Side-chain swaps in an antibody Fv directed at a DUF6951 family protein

The Fv covers a patch of helix, strand and loop on a DUF6951 family protein from Candidatus Methanomassiliicoccus intestinalis, where methionine, leucine and tryptophan lie among polar and charged groups. All structures here, and all judgments of whether a swap helps or harms binding, are computed rather than measured.

Target sequence: MATVVAHMRICDKTHTITATKRSDGDLEIKIASDCPKVAAYGENLGTLSLLDITDYEHSKINAAEMRKDISPTCISPIAIFNAAWLEMGMISQSLAQKVKENSIEFKSEEL

Starting Fv: VH: EVQLVESGPGLVKPSETLSLTCTVSRFSISDYYLTWIRQPPGKGLEWIGGILHGVYTFYSSWAKSRVTISVDTSKNQFSLKLSSVTAADTAVYYCARSGSDDDPTIGILDLWGQGTLVTVSS VL: DIQMTQSPSSLSASVGDRVTITCQSIKSNGYLNVGWYQQKPGKAPKLLIYEADTLQSGVPSRFSGSGSGTDFTLTISSLQPEDFATYYCAGLDYKTLGFTFGQGTKVEIK

Predicted structure:
């Protein structure tokens, strides 16, 4: 299984996302979050197919019905892709351990 | 010790189907991305297709219409069928594992079979 | 499909020479896991370098890799007699889970 943690500092929420490969090849997604909307998103998401993580247009992760209550700026959908890709071997585990994180940085002083 | 072994007929007639089997030992097909690669005599390596975790199949653009990859998990084997062969399909065929014992990450081919020559000749 | 362009197609060198082989990806739209492979006549390819710059276990330290994005390099710091072979780069396209190999570089005795 693979785990990623999304730290949403602008809303002070944390999303812990675990992707587990099933014997049928599909992914089980579990989200532990102190954001009720993201927690509900995770519960409604259920299992993902390989197409859900590679076909962005038709992915359940991006479906309007699935995302209707979460902010467009919430990184939880992107974190799900990262956890799924890590579990499926599509992101290098050694590189992920080396770099630790991706980030979005608000440039100070000009805001 | 050999962990991947290709087997099948060394000679195939034009327009017929090339059929090869890779027998895997010491690891499970269900844990890795396994691939078929070929090399025409005196030429470079060409990826044909693969199977991820014994479930999902992928094919190169040229292979999609002619190639079927399948598995037999009870024998820990995966197979290649290439239909409608021509002389251009004469090559050494390899099966290979993507990943390593410590890191099953897709993207490297760490373990290769010895290869088997298939000649397409009338 | 991504394209991997390798340069040069062949080179001649003497024992002790520093050898550099380059590989460029074309139409890559994302992260590539680039590997370098050595192949001797009648043998299967052997992995030398993975993730562009990480040395495979059991590979001599005279081999090194570098690069990121679209440009990658294999370097042999001091060529040995056993290093005369053909070298391939390869990358994975994560959109299709397909491998693409460079066309190969034959390293010959001068």
């Amino acid at each position: 299984m693979a785990t990623v943690v999304a730290h949403m500092r602008i809303c002070d929420k944390t999303h812990t996302i675990t992707a587990t490969k099933r014997s049928d090849g599909d992914l089980e997604i579990k989200i532990a979050s102190d954001c009720p909307k993201v927690a509900a998103y995770g519960e409604n998401l259920g299992t993902l197919s390989l197409l859900d993580i590679t076909d962005y247009e038709h992915s359940k992760i991006n479906a309007a019905e699935m995302r209707k209550d979460i902010s467009p700026t919430c990184i939880s959908p992107i974190a799900i892709f990262n956890a799924a890709w890590l579990e499926m071997g599509m992101i290098s585990q050694s590189l992920a351990q080396k770099v630790k994180e991706n980030s979005i940085e608000f440039k100070s002083e000009e805001l | 010790e050999v962990q991947l072994v290709e087997s099948g007929p060394g000679l195939v007639k034009p327009s017929e189907t090339l059929s090869l089997t890779c027998t895997v030992s010491r690891f499970s097909i269900s844990d890795y991305y396994l691939t078929w690669i070929r090399q025409p005599p005196g030429k470079g390596l060409e990826w044909i297709g693969g199977i991820l975790h014994g479930v999902y199949t992928f094919y190169s653009s040229w292979a999609k219409s002619r190639v079927t990859i399948s598995v037999d998990t009870s024998k820990n084997q995966f197979s290649l069928k290439l239909s409608s062969v021509t002389a251009a399909d004469t090559a050494v065929y390899y099966c290979a594992r993507s990943g390593s014992d410590d890191d099953p990450t897709i993207g490297i081919l760490d373990l290769w079979g010895q290869g088997t020559l298939v000649t397409v000749s009338s | 499909d991504i394209q991997m362009t390798q340069s040069p197609s062949s080179l001649s060198a003497s024992v002790g020479d520093r050898v550099t082989i380059t590989c460029q990806s074309i139409k890559s739209n994302g992260y590539l896991n680039v590997g370098w492979y050595q192949q001797k006549p009648g043998k299967a390819p052997k992995l030398l370098i993975y993730e562009a710059d990480t040395l495979q276990s059991g590979v001599p330290s005279r081999f090194s890799g570098s690069g990121s994005g679209t440009d990658f390099t294999l370097t042999i710091s001091s060529l040995q007699p056993e290093d005369f072979a053909t070298y391939y780069c390869a990358g994975l396209d994560y959109k299709t889970l397909g491998f693409t190999f460079g066309q190969g570089t034959k390293v010959e005795i001068k």

Binder residues carry H: for the heavy chain or L: for the light chain, and target residues have no prefix. Numbering runs sequentially along each chain. Each round starts from the parent, the best design so far.

Round 1 puts isoleucine in place of L:Tyr94, which rests against Trp85 and Met90 from CDR-L3. Predicted affinity increases relative to the parent, and the swap is kept. Isoleucine touches the same two residues, so an aliphatic side chain appears to suit this nonpolar patch, though the contacts do not explain the gain.

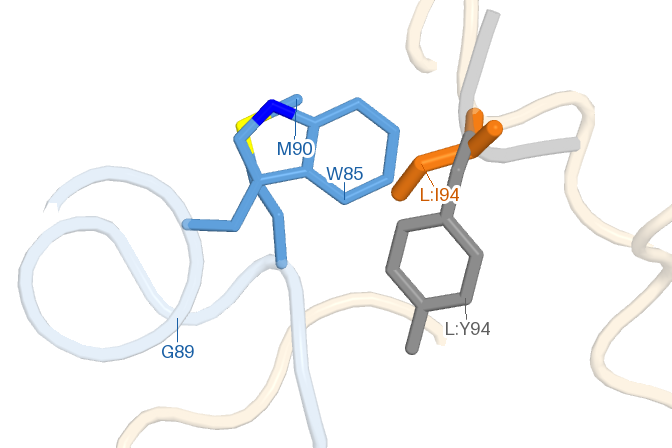
Isoleucine (orange) in place of L:Tyr94 (gray), with the target's Trp85, Gly89 and Met90 in blue. Only one of the repeated predictions is pictured each time, with dashes for its possible hydrogen bonds; some don't hold up in repeat predictions, and the text doesn't count them.

Round 2 puts tyrosine in place of H:His53 in CDR-H2 and, in CDR-H3, lysine in place of H:Pro104 and leucine in place of H:Ile106. The histidine lies against Lys21 and Met88, the proline grazes Gly89 and Gln93, and the isoleucine meets Gly89 through packing and a backbone hydrogen bond. The variant's affinity is estimated to be higher than the parent's, and all three swaps carry forward. H:Tyr53 adds a hydrogen bond to the Met88 backbone, H:Lys104 forms a salt bridge with Glu87, and H:Leu106 preserves the Gly89 contacts. The backbones of H:Lys104 and H:Asp102 also bond to Gln93. The added polar contacts probably help, but no swap can be credited alone.

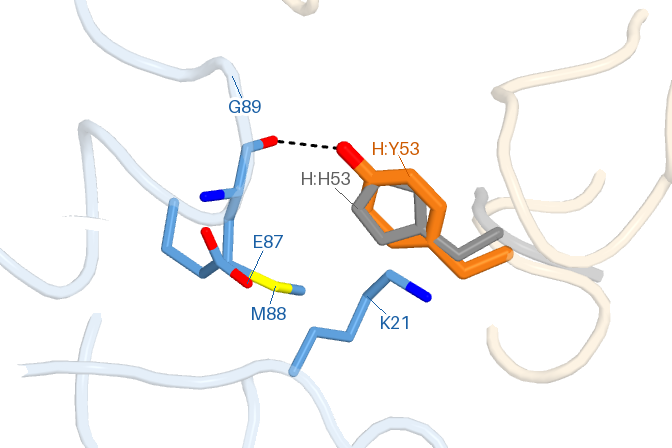
Tyrosine in place of H:His53, with Lys21, Glu87 and Met88.

Round 3 tries tyrosine in place of H:Asp31, serine in place of H:Phe58 and arginine in place of H:Asp102. The old residues respectively brush Lys21, lean on Leu50 and bond through the backbone to Gln93. Binding is predicted to be far weaker than in the parent, which stays. No reliable complex emerges, so contacts cannot show which swap is responsible.

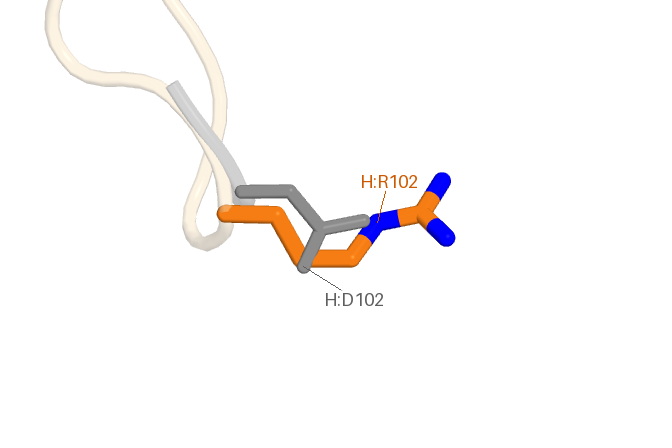
Arginine in place of H:Asp102, with no target residue near enough to draw.

Round 4 puts alanine in place of H:Asp103, which lies against Gln93, and proline in place of H:Lys104, which engages Glu87 and Gln93. The pair is expected to weaken binding and is dropped. Both new residues only skim the target, and H:Asp102 and H:Thr105 lose their hydrogen bonds to Gln93. Proline lacks both a charge and a backbone NH, which may contribute to the loop's looser hold.

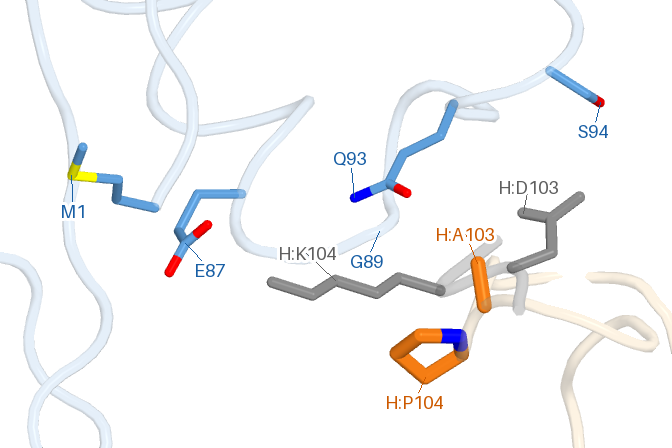
Alanine in place of H:Asp103 and proline in place of H:Lys104, with Glu87, Gly89 and Gln93.

Round 5 combines glutamine in place of H:Val55, serine in place of H:Leu106 and methionine in place of L:Ile94. The valine grazes Asp24 and Gly25, the leucine holds Gly89, and the isoleucine covers Trp85 and Met90. Predicted affinity falls steeply, and the parent stands. The variant cannot be placed with confidence, so lost nonpolar packing at H:106 is only one possible cause.

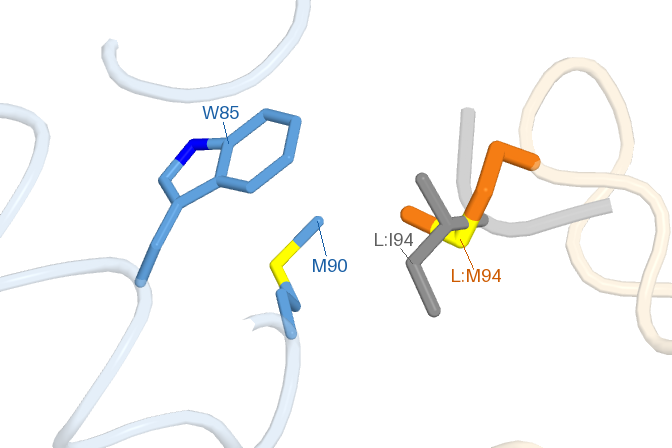
Methionine in place of L:Ile94, laid onto the parent's pose, with Trp85 and Met90.

Round 6 puts isoleucine in place of H:Tyr56 in CDR-H2. The tyrosine sits against Gly25 and Leu50 and hydrogen-bonds to both backbones and to Asp26. Affinity is estimated to be far lower than the parent's, and the swap is discarded. Isoleucine retains only the Leu50 packing, while CDR-H3 loses its Glu87 salt bridge and the H:Asp103 contact with Gln93. The site seems to need the ring's reach and the hydroxyl's hydrogen bonds, and isoleucine offers neither.

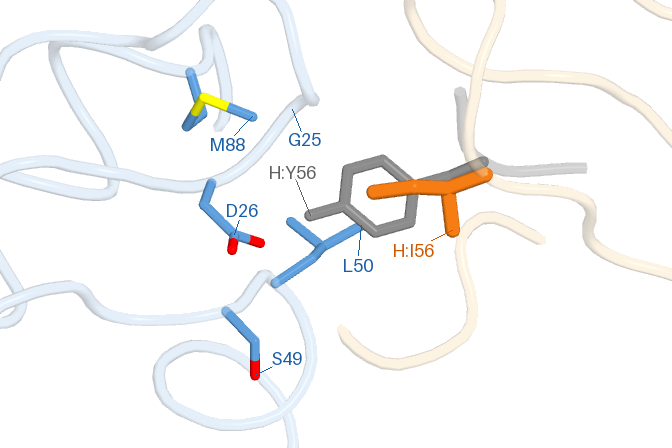
Isoleucine in place of H:Tyr56, with Gly25, Asp26 and Leu50.

Round 7 tries threonine in place of H:Ser30, valine in place of H:Leu52 and glutamate in place of H:Asp102. The serine and aspartate backbones bond to Lys21 and Gln93 respectively, and the leucine lightly touches Leu50 and Met88. Modelled binding is much weaker than in the parent, which is retained. Both backbone bonds survive, but the shorter valine makes no lasting contact and H:Tyr56 loses its bond to Gly25. Even conservative swaps may therefore unsettle CDR-H2.

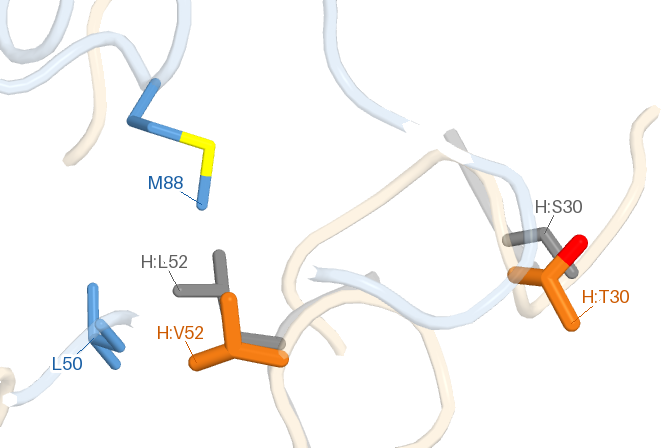
Threonine in place of H:Ser30 and valine in place of H:Leu52, with Leu50 and Met88.

Round 8 puts serine in place of H:Asp103, glutamate in place of L:Tyr31, isoleucine in place of L:Leu32 and tyrosine in place of L:Ile94. Beforehand, H:Asp103 rests on Gln93, L:Tyr31 has no stable contact, L:Leu32 grazes Met90, and L:Ile94 covers Trp85 and Met90. The set is expected to improve binding and becomes the parent. L:Tyr94 now lies against Met90 and Ser92, while L:Lys95 reaches Trp85 and L:Leu97 reaches Met90. The other three new residues touch little or nothing. CDR-L3 may be better seated overall, but this does not show that tyrosine alone beats isoleucine.

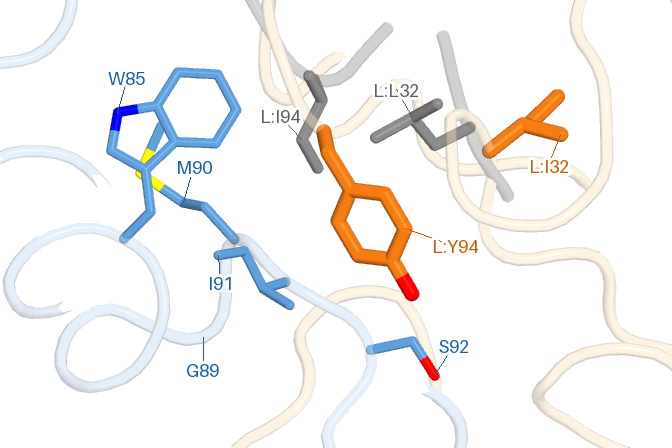
Tyrosine in place of L:Ile94 and isoleucine in place of L:Leu32, with Trp85, Met90 and Ser92.

Round 9 combines valine in place of H:Thr105, serine in place of L:Gly30 and asparagine in place of L:Leu97. The threonine bonds to the Gln93 backbone, the glycine brushes Leu95, and the leucine presses on Met90. Computed affinity drops sharply, leaving the parent unchanged. No dependable structure results, although removing a bonding hydroxyl and setting an amide beside methionine could both be costly.

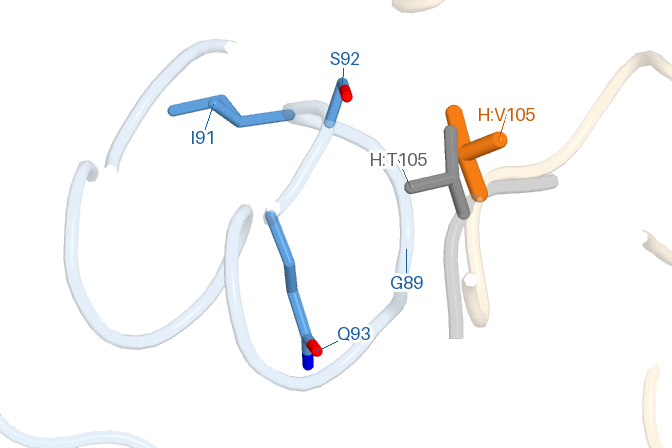
Valine in place of H:Thr105, with Gly89, Ser92 and Gln93.

Round 10 puts histidine in place of H:Tyr53, leucine in place of H:Phe58, and proline in place of both H:Lys104 and H:Ile108. The tyrosine contacts Lys21 and Met88, the phenylalanine Leu50, and the lysine Glu87 and Gln93, while the isoleucine has no consistent partner. Affinity is estimated to be far below the parent's, and nothing is kept. Histidine still packs but lacks the Met88 hydrogen bond, and the other three make no stable contact. H:Tyr56 and H:Thr105 also lose their bonds to Gly25 and Gln93, suggesting damage across both loops.

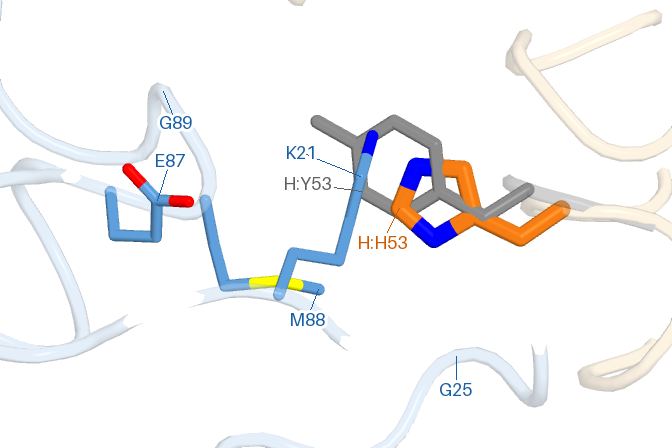
Histidine in place of H:Tyr53, with Lys21, Gly25 and Met88.

Round 11 pairs histidine in place of H:Tyr53, the partner of Lys21 and Met88, with isoleucine in place of L:Gly30, which skims Leu95. Predicted binding is weaker than in the parent, and both are dropped. Isoleucine finds no steady partner, and the bonds to the Met88 and Gly25 backbones disappear again. New contacts from H:Ser30 and H:Asp31 to Lys21 apparently fail to compensate.

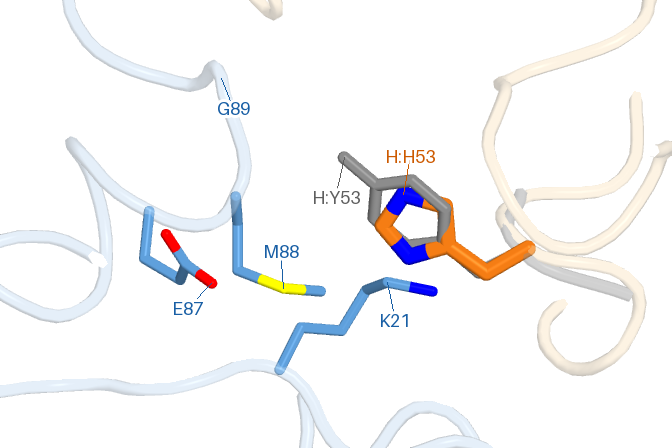
Histidine in place of H:Tyr53, with Lys21, Met88 and Gly89.

Round 12 tests arginine alone in place of H:Tyr53, whose ring lies against Lys21 and Met88. The swap is expected to weaken binding and is not kept. Arginine bonds to the Arg22 backbone but abandons Met88 and brings positive charge close to Lys21, while H:Tyr56 loses Gly25. Repulsion and lost packing probably favor the neutral ring.

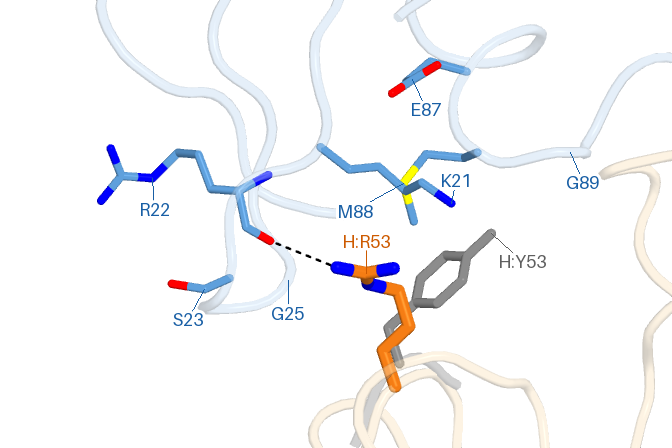
Arginine in place of H:Tyr53, with Lys21, Arg22 and Met88.

Round 13 puts leucine in place of H:Phe58, which leans on Leu50, and tryptophan in place of L:Lys95, which leans on Trp85. Predicted affinity rises relative to the parent, and both carry forward. L:Trp95 spreads across Thr54, Tyr56 and Trp85 and hydrogen-bonds to the Thr54 backbone. H:Leu58 makes no lasting contact, but H:Leu52 and L:Leu97 now cover Leu50. The broad indole and its NH plausibly suit this aromatic patch, though neither swap is tested alone.

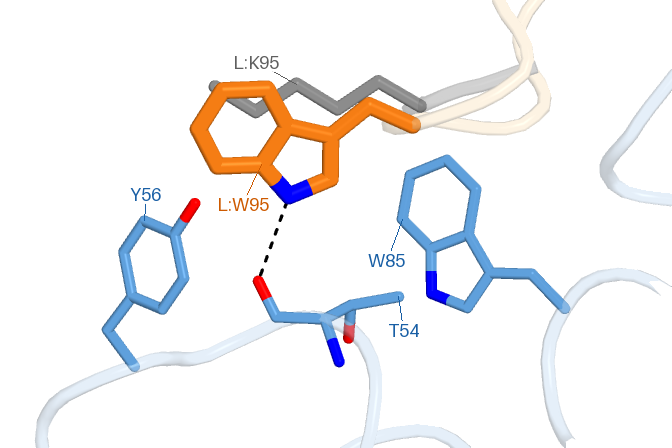
Tryptophan in place of L:Lys95, with the target's Thr54, Tyr56 and Trp85.

Round 14 tries tyrosine in place of H:Leu52, glutamate in place of H:Leu106 and phenylalanine in place of L:Leu97. These leucines contact Leu50, Gly89, and both Leu50 and Met90, respectively. Affinity is estimated to be far lower than that of the parent, which remains. Without a trustworthy pose, crowding around Leu50 and an unpaired charge beside Gly89 are only conjectures.

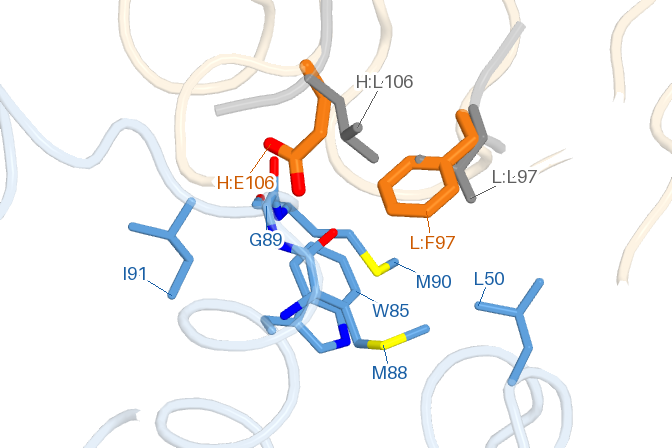
Phenylalanine in place of L:Leu97 and glutamate in place of H:Leu106, laid onto the parent's pose, with Leu50, Gly89 and Met90.

The best design overall comes from round 13. Its interface is modelled with confidence, and it is predicted to bind far better than the starting Fv, from which it differs by H:Tyr53, H:Leu58, H:Ser103, H:Lys104, H:Leu106, L:Glu31, L:Ile32 and L:Trp95.

Final Fv: VH: EVQLVESGPGLVKPSETLSLTCTVSRFSISDYYLTWIRQPPGKGLEWIGGILYGVYTLYSSWAKSRVTISVDTSKNQFSLKLSSVTAADTAVYYCARSGSDDSKTLGILDLWGQGTLVTVSS VL: DIQMTQSPSSLSASVGDRVTITCQSIKSNGEINVGWYQQKPGKAPKLLIYEADTLQSGVPSRFSGSGSGTDFTLTISSLQPEDFATYYCAGLDYWTLGFTFGQGTKVEIK

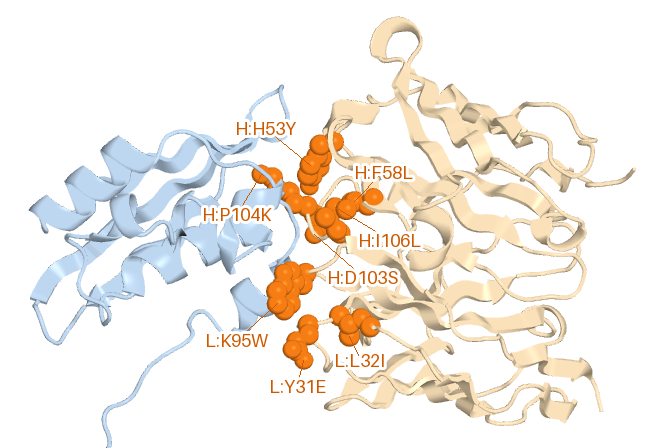
The final complex, with the target pale blue, the binder pale orange and side chains that differ from the start as orange spheres.

Against this target, the predictions favor side chains that both pack and hydrogen-bond to exposed backbone. Tyrosine at H:56, against Gly25, Asp26 and Leu50, and tyrosine at H:53, against Lys21 and Met88, have support from single swaps. Grouped swaps suggest that CDR-H3 does best with lysine at H:104 for Glu87, a hydroxyl at H:105 for Gln93 and an aliphatic residue at H:106 on Gly89. In the light chain, they favor tryptophan at L:95 beside Tyr56 and Trp85, a hydrophobic side chain at L:94 and leucine at L:97 around Met90. L:Glu51, never varied, bonds to Ser92 and Ser94. The predictions argue against an aliphatic residue at H:56 and positive charge at H:53 and, less certainly, against proline at H:104, polar residues at H:106 or L:97, and a change of size at H:52.